A nanobody against a RelE family toxin

The surface this nanobody covers is made of helices, a strand and short loops, with hydrophobic side chains bordered by polar and charged ones. It belongs to a type II toxin-antitoxin system RelE family toxin from Cyanophyceae. Every structure and outcome here comes from computation, and none from a laboratory measurement.

The target sequence, possibly one domain of the protein, is: MTYTLQIPKTVQKQLQKISEPFHGQIIENLQQLKNDPRFGNAIKLKGSEGYRLRVGNYRILYDINDTEETITLRRIAHRREVYRSP

The starting nanobody is: QVQLVESGGSLVQPGGSLRLSCAASGRTSSLVNMGWFRQAPGKEREFVAAINLLEDTTNYADSAKGRFTLSRDNTKNTVYLQMNSLKPDDTAVYYCAASAGFYSGSGVKDYDYWGQGTQVTVSS

Predicted structure:
């Protein structure tokens, strides 16, 4: 089962600012999300909508729509900045 | 680093078909886009088609729409360009290109890695 990944422009910009090797590690984890949107260390957020996946010091916030089999990224940021508005 | 190797270029008659392959190797985990450009003698390198490897979306130049199909093998970091109804105007060196950036434009500057090229000749 493979989910469709949707990456808004704002998240694309966030990812572009991240240097290697973390950029590549994040891309690898995003490919894994397509195969299993709840893999490994992904957690459902308490008190807010969506899921969080940890990749080193970075956090990926995203939503899952199981009916449409889609994953929509909300934010990619360093752990210290993950909940701040753009 | 990323290395791209094209194959499948050949001499074909007008109306014929040809399938090009591009295999990516090295540190490919960060790649976001892969695609094809071509360059005819005396002309600038021009966009043909590309696929976004994360969102699985494709983009085609107007000259390729309806005749060329871009696909990928998820298990091999390989993209394919199926070319049908070939015309003499399709004669060119075809280059595979790849990028880690998310901007999936049609410009040469949008791509970080390039293959050596494979010659396609459509002889009338």
């Amino acid at each position: 089962m493979t989910y469709t990944l949707q990456i808004p422009k704002t998240v694309q910009k966030q990812l572009q600012k991240i240097s290697e090797p973390f950029h590549g590690q994040i891309i690898e984890n995003l490919q894994q999300l397509k195969n299993d949107p709840r893999f490994g260390n992904a957690i459902k957020l308490k008190g807010s909508e969506g899921y969080r996946l940890r990749v080193g010091n970075y956090r990926i916030l995203y939503d899952i729509n199981d009916t449409e089999e889609t994953i929509t990224l909300r934010r990619i940021a360093h752990r210290r900045e993950v909940y701040r508005s753009p | 680093q990323v290395q791209l190797v094209e194959s499948g270029g050949s001499l074909v008659q007008p109306g014929g078909s040809l399938r090009l392959s591009c295999a990516a190797s090295g540190r490919t985990s960060s790649l976001v886009n892969m695609g094809w450009f071509r360059q005819a003698p005396g002309k600038e390198r021009e966009f043909v088609a590309a696929i976004n490897l994360l969102e699985d979306t494709t983009n085609y130049a107007d000259s390729a729409k309806g005749r060329f199909t871009l696909s990928r093998d998820n298990t091999k970091n390989t993209v394919y360009l199926q070319m049908n109804s070939l015309k003499p105007d399709d004669t060119a060196v075809y280059y595979c290109a790849a990028s880690a950036g998310f901007y999936s434009g049609s410009g040469v500057k949008d791509y970080d890695y390039w293959g050596q090229g494979t010659q396609v000749t459509v002889s009338s």

Residues are numbered sequentially along each chain, not by an antibody scheme. Each step makes one mutation in the reference, meaning the best design so far, which at first is the starting nanobody.

Does predicted binding get worse or better with lysine in place of Glu55 in the binder's CDR2? Worse, most likely. Glutamate rests against the target's Ile7 and hydrogen-bonds to its backbone, whereas lysine only grazes Leu5, Ile7 and Gln12. Lysine's side chain cannot accept a hydrogen bond, which may explain the loss. A new contact between the binder's Ser30 and the target's Gly24 does not compensate.

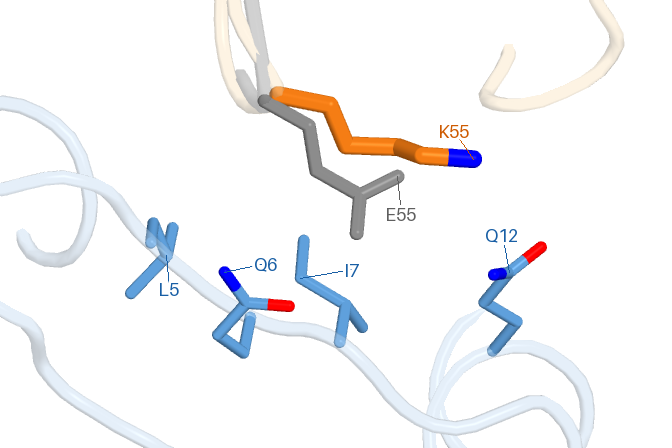
Lysine in place of Glu55 near Leu5, Gln6, Ile7 and Gln12, with the old side chain gray, the new one orange and the target's residues blue. Each close-up shows one of several predicted models, with close polar atoms joined by dashes; the text counts only contacts that most of the models share.

Where does aspartate in place of Ala100, in CDR3, stand relative to the reference? Behind it in predicted binding. Alanine just brushes the target's His23, while aspartate brings a negative charge close to the target's Glu20. Repulsion between the carboxylates is the likely cost.

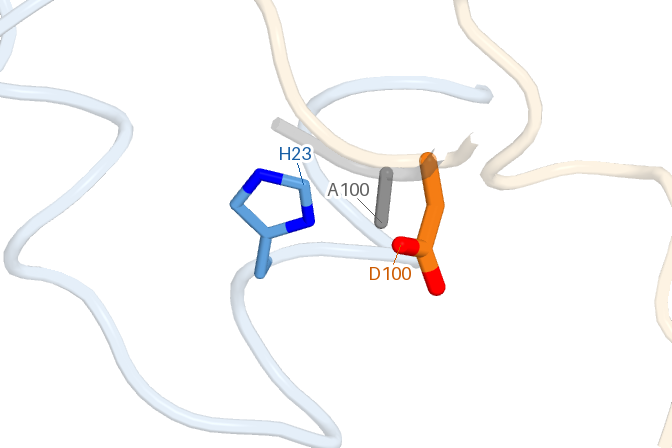
Aspartate in place of Ala100, with the target's His23.

Is binding preserved with asparagine in place of Glu55? No, it is predicted to fall sharply. The variant cannot be placed on the target with confidence, so its contacts are unknown. Asparagine can accept hydrogen bonds, but it is shorter than glutamate and uncharged, and may be unable to reproduce the bond to the backbone of the target's Ile7.

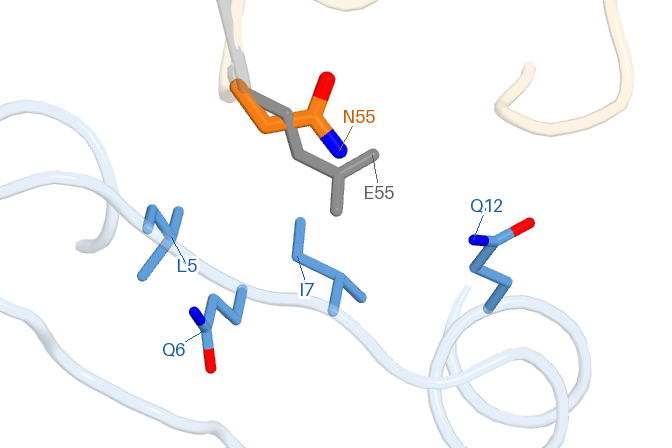
Asparagine in place of Glu55, with the target's Leu5, Gln6, Ile7 and Gln12.

Would asparagine in place of Ser30, in CDR1, count as affinity maturation? No, predicted affinity stays about flat. Serine lightly touches the target's Glu20, His23, Gly24 and Ile27. Asparagine hydrogen-bonds to Glu20 and settles against Gly24, but the binder's Phe102 loses its contact with the target's Leu15. The gains and the loss may cancel, and Ser30 stays.

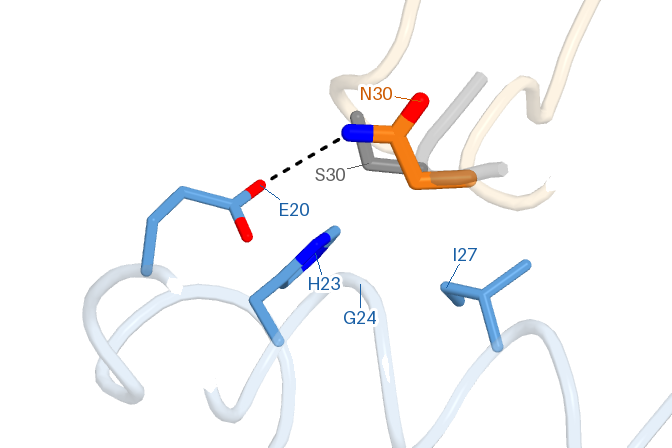
Asparagine in place of Ser30, with the target's Glu20, His23, Gly24 and Ile27.

Does binding get worse or better with glutamine in place of Ser29, also in CDR1? Most likely neither, according to the prediction. Serine lies against the target's Glu28 and hydrogen-bonds to it, and glutamine keeps the contact without the bond. Meanwhile the binder's Arg27 gains a salt bridge with the target's Glu20, which may make up the difference. The reference is unchanged.

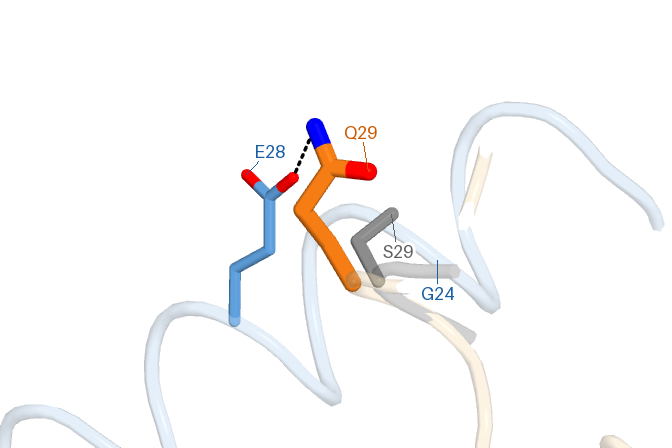
Glutamine in place of Ser29, with the target's Gly24 and Glu28.

Where does isoleucine in place of Leu54, in CDR2, stand against the reference? Behind it, the model predicts. Leucine nestles among the target's Leu5, Ile7, Ile27, Leu30 and Gln31, and its backbone hydrogen-bonds to Lys34. Isoleucine keeps that bond and the contacts with Ile7 and Gln31 but loses the rest, while the binder's Phe102 gains a backbone hydrogen bond to the target's Gln16. Isoleucine is the same size as leucine but branches nearer the backbone, so shape appears to matter in this pocket.

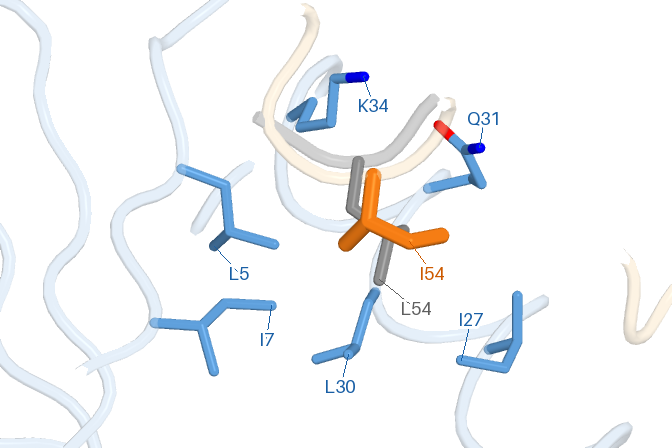
Isoleucine in place of Leu54, with the target's Leu5, Ile7, Ile27, Leu30, Gln31 and Lys34.

Is binding preserved with phenylalanine in place of Leu54? No, the predicted loss is large. The modelling settles on no reliable arrangement of the complex, leaving no new contacts to inspect. Phenylalanine is hydrophobic too, but its rigid ring may be too bulky for the space leucine fills between the target's strand and helix.

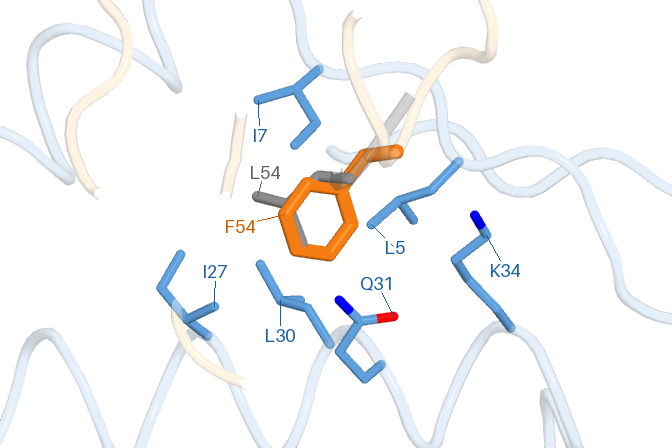
Phenylalanine in place of Leu54, with the target's Leu5, Ile7, Ile27, Leu30, Gln31 and Lys34.

Would serine in place of Glu55 mature affinity? No, it erodes predicted affinity. Serine makes only a glancing contact with the target's Leu5, and both the packing and the hydrogen bond at Ile7 are gone. Together with lysine and asparagine, this suggests that the position needs glutamate's combination of reach and a hydrogen-bond acceptor.

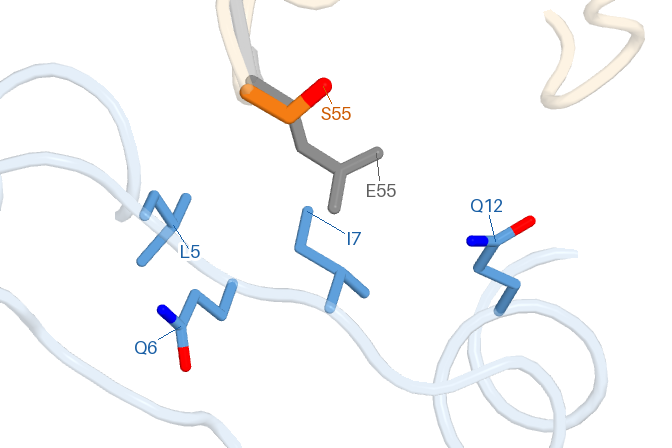
Serine in place of Glu55, with the target's Leu5, Gln6, Ile7 and Gln12.

Is binding expected to get worse or better with aspartate in place of Ser29? Worse, most likely. Aspartate still lies against the target's Glu28, but it lacks serine's hydrogen bond and carries the same charge as its neighbour, probably a poor trade. New backbone hydrogen bonds from the binder's Ala100 and Phe102 to the target's His23 and Gln16, respectively, do not offset it.

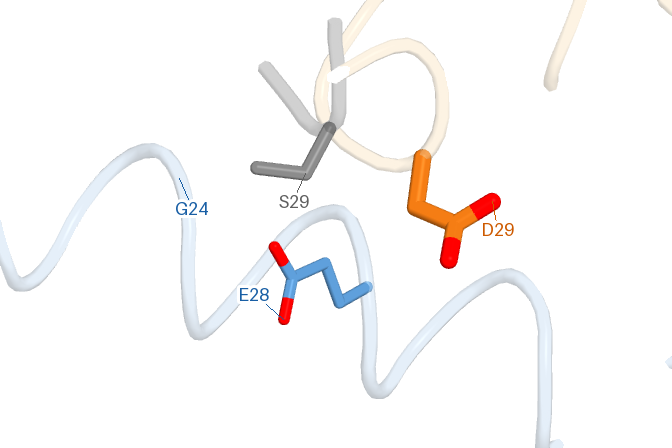
Aspartate in place of Ser29, with the target's Gly24 and Glu28.

Where does isoleucine in place of Ser30 stand relative to the reference? Ahead of it in predicted binding. Where serine only skims the target, isoleucine sits firmly against Gly24 and Glu28. Glycine has no side chain, so it plausibly leaves a shallow spot on the helix that a larger nonpolar group can cover. The binder's Leu31 also gains a backbone hydrogen bond to the target's Gln31, although Leu54 loses contact with the target's Ile27. Ile30 is carried forward in the new reference.

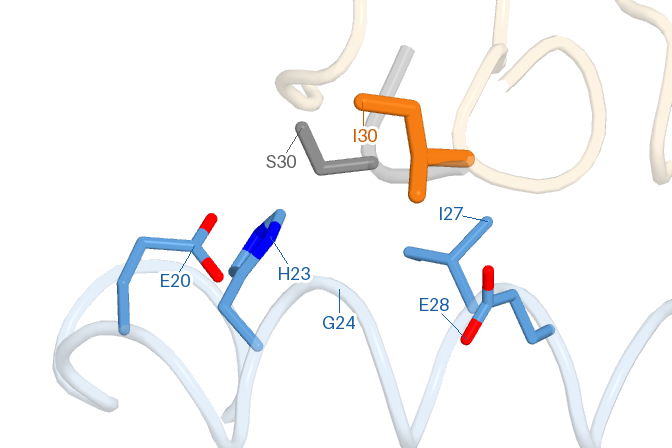
Isoleucine in place of Ser30, with the target's Glu20, His23, Gly24, Ile27 and Glu28.

Is binding preserved with isoleucine in place of Asp56, in CDR2? No, it is predicted to be greatly reduced. Aspartate forms a salt bridge with the target's Lys34, which isoleucine hardly reaches, and the backbone bond from the binder's Leu31 to the target's Gln31 also disappears. A nonpolar side chain cannot balance lysine's charge, which probably accounts for much of the drop.

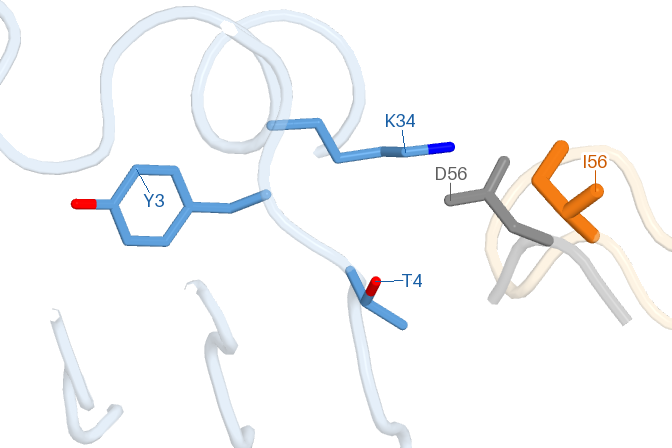
Isoleucine in place of Asp56, with the target's Tyr3, Thr4 and Lys34.

Would aspartate in place of Leu54 be an affinity-maturing mutation? No, it severely erodes predicted affinity. No trustworthy bound structure emerges. Leucine's neighbours on the target include the hydrophobic Leu5, Ile7 and Leu30, and a carboxylate among them would presumably give up its surrounding water for little in return.

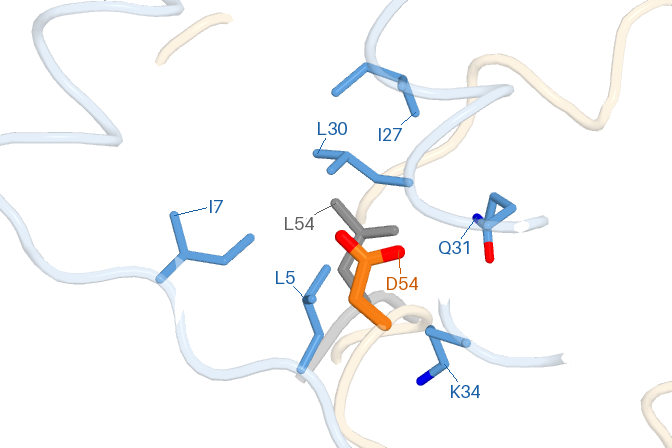
Aspartate in place of Leu54, with the variant laid onto the earlier design's pose beside the target's Leu5, Ile7, Ile27, Leu30, Gln31 and Lys34.

Does predicted binding get worse or better with glutamine in place of Asp56? Worse, most likely. The salt bridge to the target's Lys34 gives way to a faint contact. Glutamine is polar and costs less than isoleucine, but both are neutral and both fall short, which points to the negative charge as the useful feature.

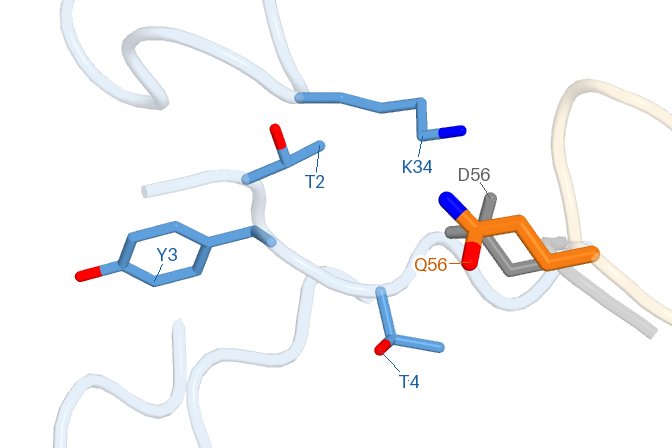
Glutamine in place of Asp56, with the target's Thr2, Tyr3, Thr4 and Lys34.

Where does asparagine in place of Ser29 stand against the reference? Behind it, by the computed ranking. Asparagine stays against the target's Glu28 but does not make serine's hydrogen bond. Since it is neutral, charge repulsion cannot be the whole story at this position. The bond itself seems to matter, and glutamine may have held level only because a salt bridge formed elsewhere.

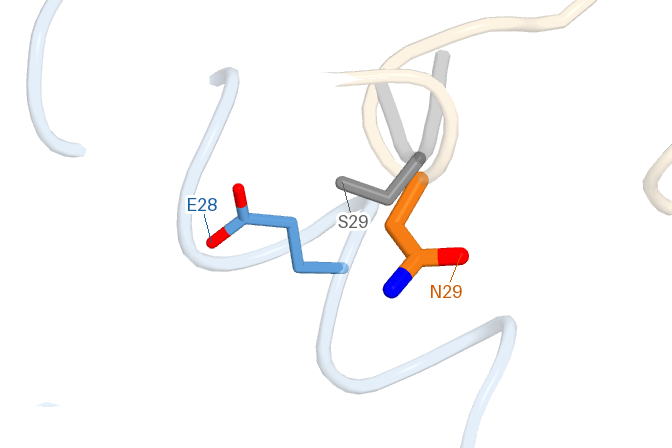
Asparagine in place of Ser29, with the target's Glu28.

Is binding preserved with arginine in place of Ala100? Preserved and improved, the model predicts. Alanine has only slight contact with the target's His23 and Ile27, whereas the long, positive arginine reaches Glu20 and forms a salt bridge. This mirrors the aspartate result and suggests that the position responds to Glu20's charge. Arg100 joins Ile30 in the reference.

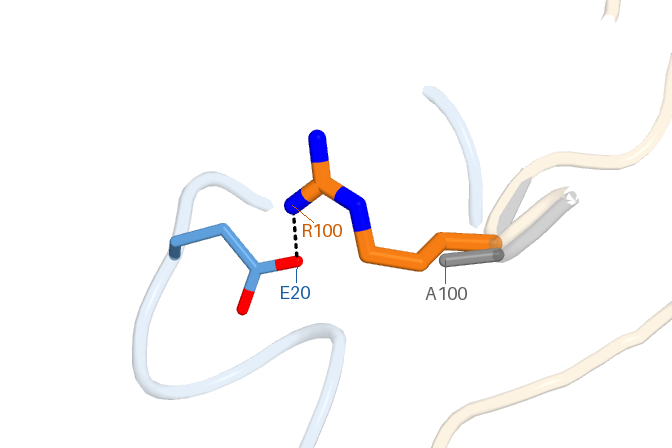
Arginine in place of Ala100, with the target's Glu20.

Would tyrosine in place of Leu54 mature affinity? No, predicted affinity drops steeply. In the current reference, leucine fits against the target's Leu5, Ile7, Leu30 and Gln31, while its backbone hydrogen-bonds to Lys34 and to the backbone of Leu5. With tyrosine, the binder's placement is too uncertain to read contacts from. As with phenylalanine, an aromatic ring probably does not fit.

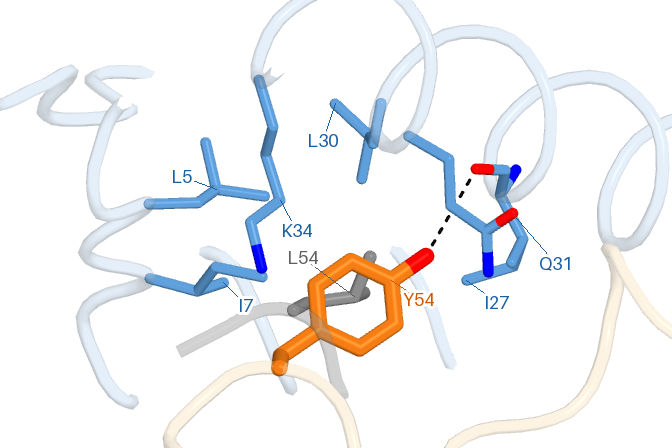
Tyrosine in place of Leu54, with the target's Leu5, Ile7, Ile27, Leu30, Gln31 and Lys34.

The best design overall has isoleucine in place of Ser30 and arginine in place of Ala100. It is predicted to bind far better than the starting nanobody, and its interface is modelled with confidence. Its sequence is: QVQLVESGGSLVQPGGSLRLSCAASGRTSILVNMGWFRQAPGKEREFVAAINLLEDTTNYADSAKGRFTLSRDNTKNTVYLQMNSLKPDDTAVYYCAASRGFYSGSGVKDYDYWGQGTQVTVSS

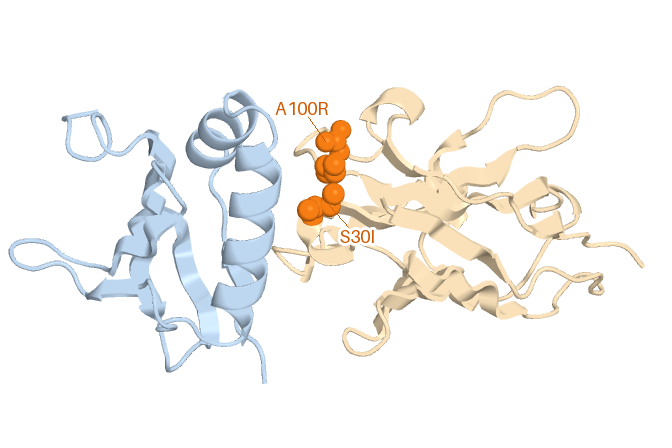
The whole final complex, with the target pale blue, the binder pale orange and the side chains that differ from the start as orange spheres.

What does this target want from a binder? The predictions favor a CDR2 with leucine at 54 in the pocket lined by the target's Leu5, Ile7 and Leu30, glutamate at 55 to reach the backbone of Ile7, and a negative charge at 56 to pair with Lys34. In CDR1 they favor serine's hydroxyl at 29 for the target's Glu28 and a nonpolar side chain such as isoleucine at 30 over Gly24. In CDR3 they favor a long positive side chain at 100 facing the target's Glu20.

Other modelled contacts go untested by mutation. The binder's Phe102 lies against the target's Ile7, Gln12, Leu15 and Gln16, its Val32 meets Ile27, and its Arg27 forms a salt bridge with Glu28. Its framework Arg72 remains close to the like-charged Lys34 of the target.

The predictions disfavor rings, a negative charge or isoleucine's early branching at binder position 54, shorter or positive side chains at 55, neutral ones at 56, asparagine at 29, and acidic residues at 29 or 100, where the target is already acidic.